# Side-chain swaps in a minibinder against a Rhodotorula A/B barrel protein

The target was a stress-response A/B barrel domain-containing protein from Rhodotorula.

Target sequence: MPGKIVHTVFWKWNGSQPADFIAQLRTAAQGMVGQIPGLKRVEMGAPLESTKARSQGWQTMLYAEIESEEALKVYADHQAHVDFKKLTAPYSTEIMAFDIEV

Starting minibinder: SEEERRRQERELVEAVAAIIAEGVRNGESEASVRRRIRRAAYAIYERSPLISRETLDRFLDFVDAYLERAGLSADFNAEIFVLSFMEGI

The predicted pose of the binder on its target:
């Protein structure tokens, strides 16, 4: 079936984020899966320590599997996603998104 | 049109980002910045027919959550603030 989306997002942070920040983000991101139709899986984490030098200073990645481009549009404006962004926006200094169709 | 709606929403979000940035630069109190934000947001909303009340309320809630967590930080980044609300990232 054509049209599944792998949605990836990368952040750099300003240094003021709380100590358990990534754990908070993981919990919130997993919560979106149960609320946003067509969002099938989310993973978040810091660069793998052994290959961190290859990450060019990016500090956190979100990986999402979304069932279609239409579901991606639903995700973009969904309240649960807006609530998630409330957690990241105060601490973000750079954001990059990279989406592919699989 | 969807494109015109997005333009009107962006004007709202950018105006508020500018107020926050100005407040940071000038050492303005958070209470004063919050008052200026609400005044500007409602004025823009009243002249922006494609901005729904739901979007306005969501945006003001986003602003409140943002300021509660970060305050008026010297690290404020207007581009990221706008991107965080406007884009589906």

All structures and outcomes here were computed, with each variant judged on its predicted interface and not on any measured affinity.

## Helix 4 and the C-terminal loop

The first variant combined the binder swaps A70S and L83Y, and its predicted effect was negative. In helix 3, A70 had rested against target P90, which the more polar serine only grazed. In helix 4, tyrosine kept the leucine's contact with target I95. Binder R58 lost its hydrogen bond to the backbone of target D77, and binder I80 lost contact with target E94. Neither swap could be blamed individually, and the starting design remained the current lead.

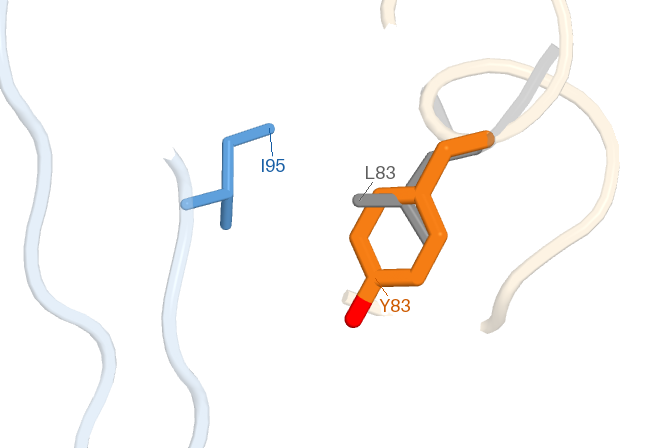
L83Y beside target I95, with the old side chain in gray, the new one in orange and target residues in blue. In every panel, a dashed line is a polar contact in that particular model; the discussion ignores those that don't recur across predictions.

G88W, in the binder's C-terminal loop, had a negative predicted effect. Glycine had only brushed target H7, Y75, A76 and H81. Tryptophan lay against target L72, K73 and A76 and made a backbone hydrogen bond to H7, but binder L83 and I89 lost their contacts with target I95 and A97, respectively. The bulky ring may have gained its contacts by displacing its neighbors.

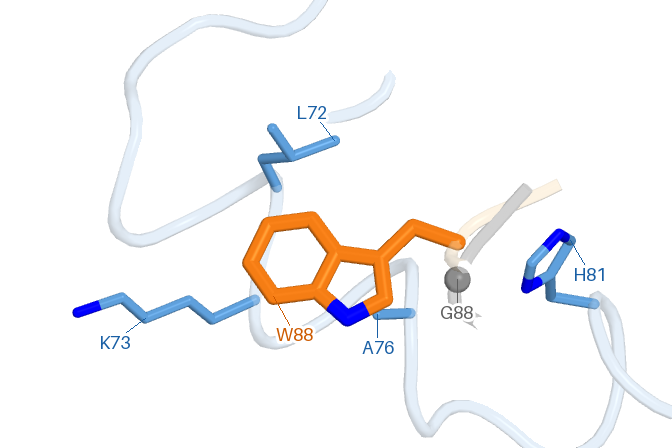
G88W with target L72, K73, A76 and H81.

For I80M with F85W, both in helix 4, the predicted effect was positive. Methionine covered the same target stretch as isoleucine, S92 through I95. F85 had scarcely reached target K85, whereas tryptophan met target V82 and formed a backbone hydrogen bond to K85. The larger ring plausibly buried more nonpolar surface, although the swaps were not tested separately. Both entered the current lead.

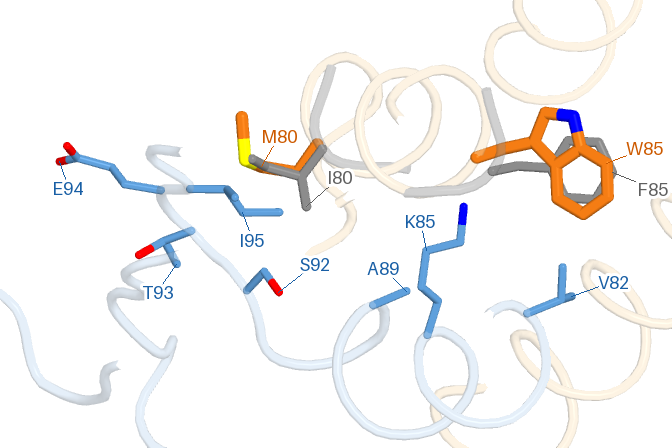
I80M and F85W with target V82, K85, A89, S92, T93, E94 and I95.

The loop swap G88P gave a positive predicted effect and was carried forward. Where glycine had made only glancing contacts, proline sat against target A76 and formed a backbone hydrogen bond to target H7, though binder I89 lost contact with target A97. Tryptophan had also made that bond, so proline's advantage more likely came from a compact ring that restrained the loop.

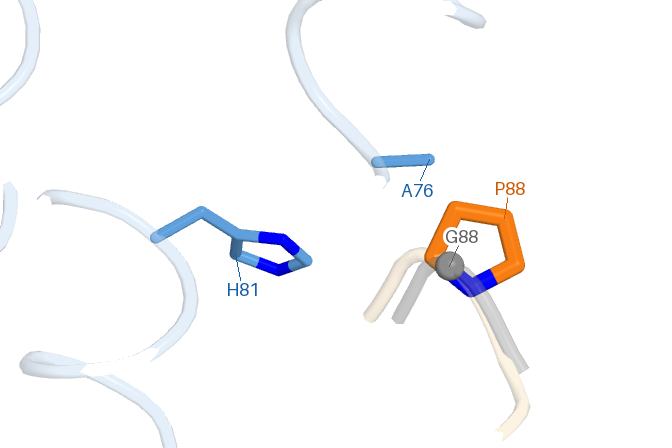
G88P with target A76 and H81.

At the binder's C-terminus, the predicted effect of I89V was positive. Valine retained isoleucine's hydrophobic contacts with V9 and I95 on the target's strands, and binder P88 gained contact with target Y75. The shorter side chain perhaps let the loop settle more closely. V89 joined the current lead.

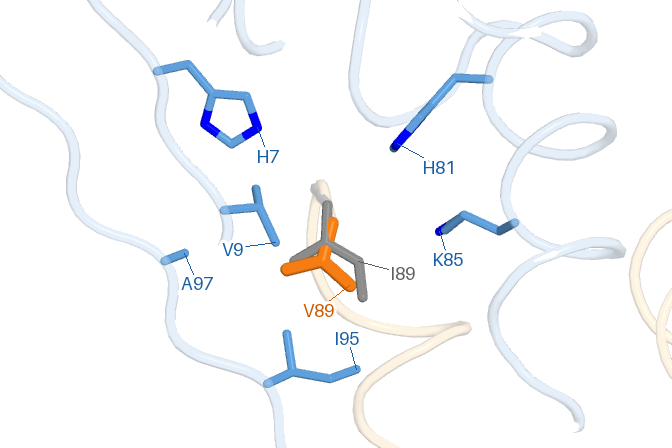
I89V with target H7, V9, H81, K85, I95 and A97.

## Helix 3 and the loop at positions 87 and 88

Y66F, in helix 3, was predicted to be essentially neutral. Both rings lay against target A89 and P90, suggesting that the tyrosine hydroxyl added little at this nonpolar patch. The current lead kept Y66.

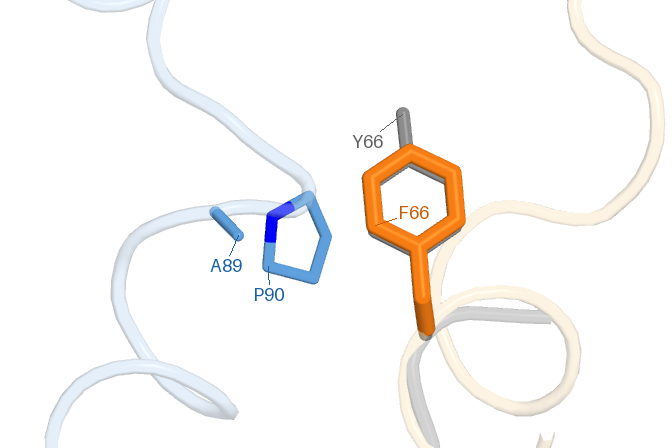
Y66F with target A89 and P90.

Pairing R69Q in helix 3 with E87A in the loop produced a strongly negative predicted effect. Arginine had run along target K86 and P90. Glutamine kept P90, left K86 and hydrogen-bonded to target Y91, while alanine lacked the backbone hydrogen bond that E87 had made to target K85.

Binder V89 gained contact with target W11 and backbone hydrogen bonds to target Y75 and H81. However, the contact between binder L83 and target I95 disappeared, as did the bond between binder P88 and target H7. The loop appeared to have shifted, but the contribution of each swap was unresolved.

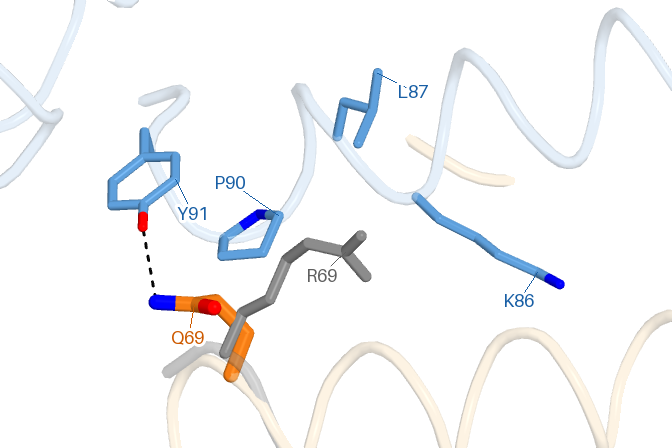
R69Q with target K86, L87, P90 and Y91.

The predicted effect of F62I with A65I, both in helix 3, was strongly negative. F62 had lain across target K85, K86 and A89, with A65 against K86. The variant could not be placed reliably on the target, so its contacts were unknown. Loss of the flat aromatic ring, crowding at position 65, or both could have been responsible.

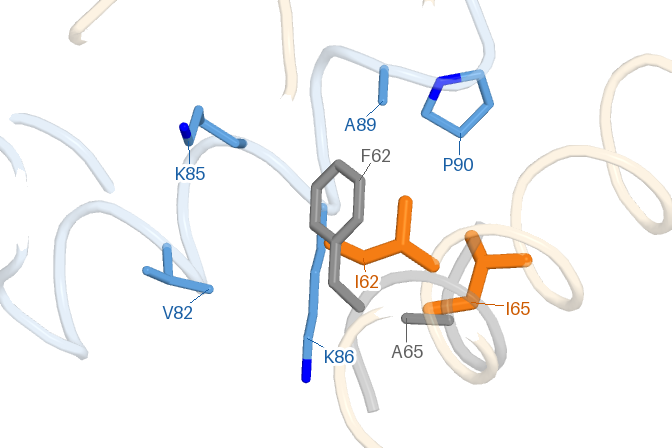
F62I and A65I with target V82, K85, K86, A89 and P90.

A variant carrying F62D in helix 3 and M80T in helix 4 likewise had a strongly negative predicted effect, and no dependable binding mode emerged. Aspartate put a short, charged group where phenylalanine had covered target A89 and the neighboring lysines. Threonine offered less reach than methionine toward target T93, E94 and I95. Either swap might have removed important nonpolar contact.

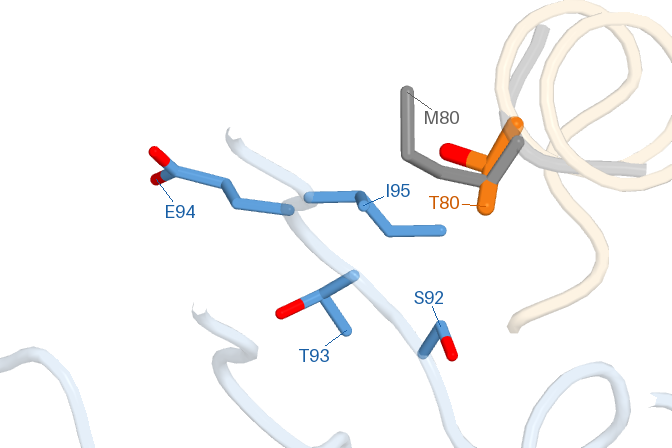
M80T with target S92, T93, E94 and I95, shown with the variant laid onto the earlier design's pose.

For the single loop swap E87K, the predicted effect was strongly negative. Lysine preserved the backbone hydrogen bond to target K85, and binder V89 gained one to target H81. Yet binder L83 again separated from target I95, and binder P88 lost its bond to target H7. Removing an acidic group near target K85 may have unsettled the loop, although E87 had shown no salt bridge.

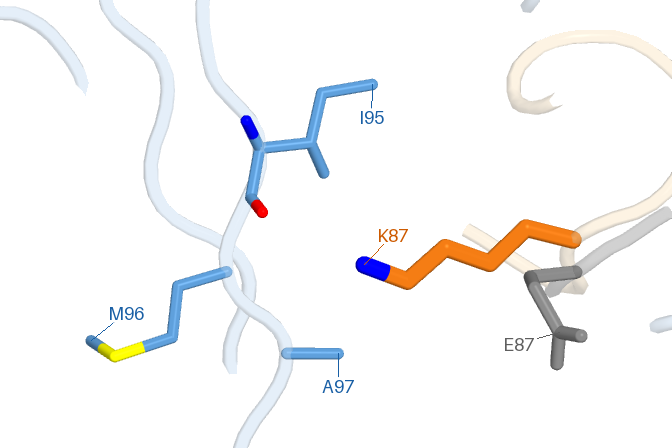
E87K with target I95, M96 and A97.

Next door, P88K was strongly negative in its predicted effect. Proline had nestled against target Y75 and A76 while its backbone bonded to H7, but the lysine variant had no trustworthy placement. A long, charged side chain probably suited this site poorly, and it also gave up proline's backbone restraint.

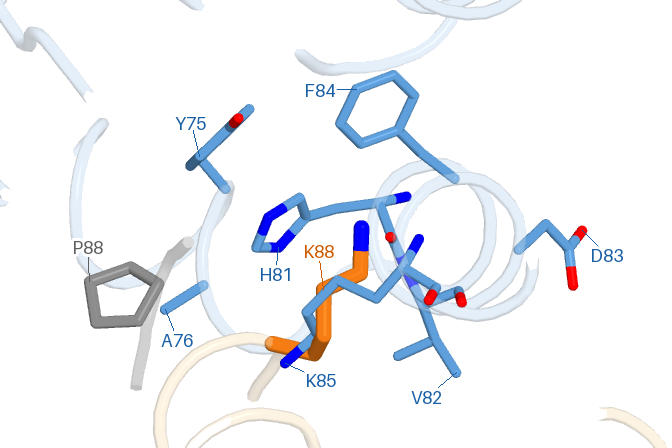
P88K with target Y75, A76, H81, V82, D83, F84 and K85, shown with the variant laid onto the earlier design's pose.

In helix 3, A65W had a negative predicted effect. Tryptophan contacted target K86, as alanine had, but the interface changed farther away. Binder S84 left target A89, and binder E87 lost its backbone bond to target K85. The backbone bond to target H7 passed from binder P88 to V89, while P88 came to rest against target H7 and L72. Extra bulk on the helix may have nudged the whole binder.

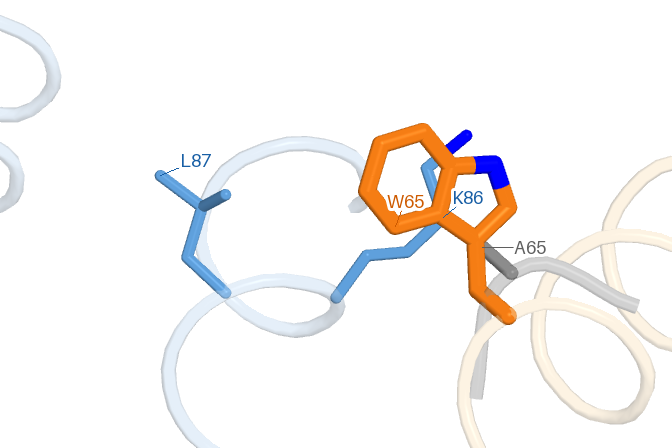
A65W with target K86 and L87.

With the loop swap E87R, the predicted effect was strongly negative. Arginine only skimmed target K85, without glutamate's backbone hydrogen bond. Binder L83 lost target I95, and binder P88 lost both its bond to target H7 and its contact with Y75. The I95 and H7 losses had now accompanied every replacement of E87, suggesting that glutamate helped position the loop.

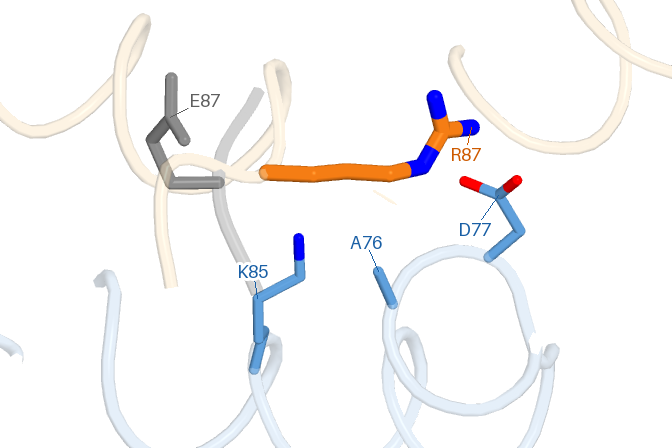
E87R with target A76, D77 and K85.

F62K alone gave a strongly negative predicted effect, leaving the binder's placement uncertain. It replaced the ring that had covered target K85, K86 and A89 with a flexible, positively charged chain. Repulsion from the target's lysines was possible, but the variants with isoleucine and aspartate here had also fared badly. Loss of the aromatic surface was the explanation that fitted them all.

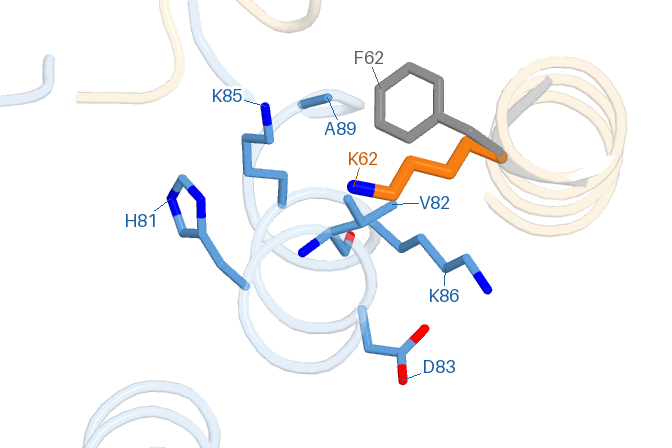
F62K with target H81, V82, D83, K85, K86 and A89, shown with the variant laid onto the earlier design's pose.

The predicted effect of A65G was positive. Glycine retained little of alanine's contact with target K86, but binder R69 gained contact with target L87, and binder D61 replaced R58 as a hydrogen-bond partner of target Q79. Although glycine usually destabilizes helices, removing the methyl group may have let helix 3 sit closer, consistent with the poorer results for bulkier residues here. G65 was adopted into the current lead.

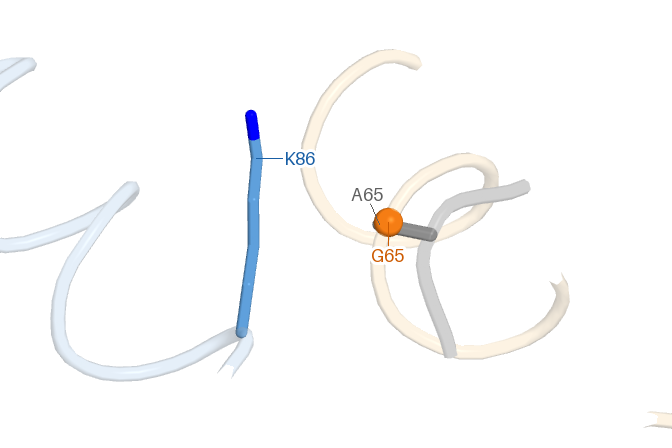
A65G with target K86.

## Position 66 and the loop before helix 4

Tried on the updated lead, Y66F again had a neutral predicted effect. Phenylalanine preserved tyrosine's contacts with target A89 and P90, while binder R69 lost contact with target K86. The hydroxyl still seemed dispensable, and Y66 stayed.

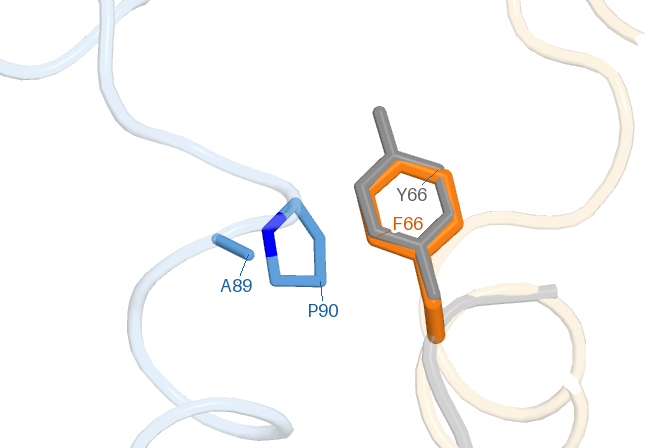
Y66F with target A89 and P90.

D75N, in the loop before helix 4, left the prediction about the same and was not kept. Aspartate and asparagine both made only marginal contact with target N14 and S16, so charge probably mattered little at this edge.

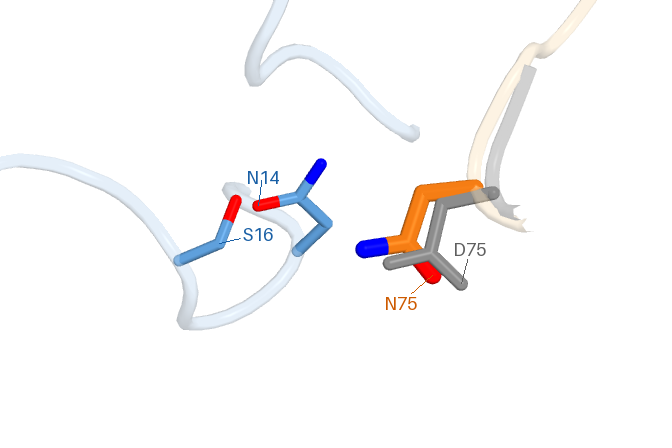
D75N with target N14 and S16.

## What the target favors in a binder

The best design carried A65G, I80M, F85W, G88P and I89V. Its interface was predicted with confidence, and the combined predicted effect relative to the start was strongly positive.

Final minibinder: SEEERRRQERELVEAVAAIIAEGVRNGESEASVRRRIRRAAYAIYERSPLISRETLDRFLDFVDGYLERAGLSADFNAEMFVLSWMEPV

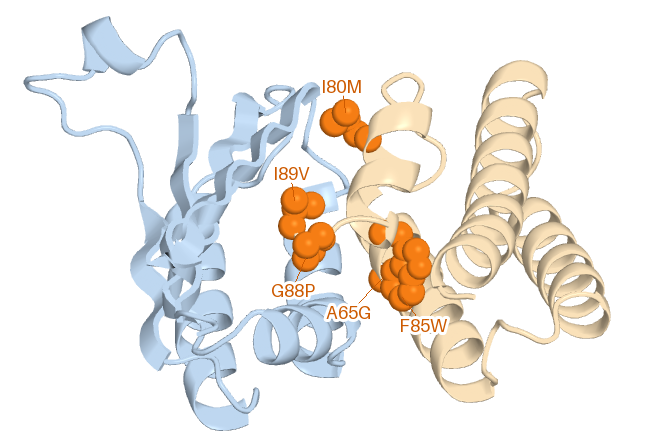
The final complex, with the target in pale blue, the binder in pale orange and side chains that differ from the start as orange spheres.

On binder helix 3, the predictions favored an aromatic F62 over target K85, K86 and A89, minimal bulk at position 65, and either tyrosine or phenylalanine at 66 against target A89 and P90. Polar contacts flanked these rings, with binder R58 bonding to the backbone of target D77, D61 forming a salt bridge with target K86, and R69 lying along target K86, L87 and P90.

On helix 4, the favored design placed nonpolar M80 and L83 against the target strand around I95 and W85 against target V82, although M80 and W85 were supported only as a pair. Backbone hydrogen bonds linked binder S84, W85 and E87 to target K85. In the loop, the predictions favored glutamate at 87, a compact proline at 88 beside target H7 and A76, and valine at 89 against target V9 and I95.

They disfavored removing the ring at 62, adding bulk at 65, placing a basic residue at 87, and using tryptophan or lysine at 88. New contacts did not ensure a better prediction when established ones were lost in exchange.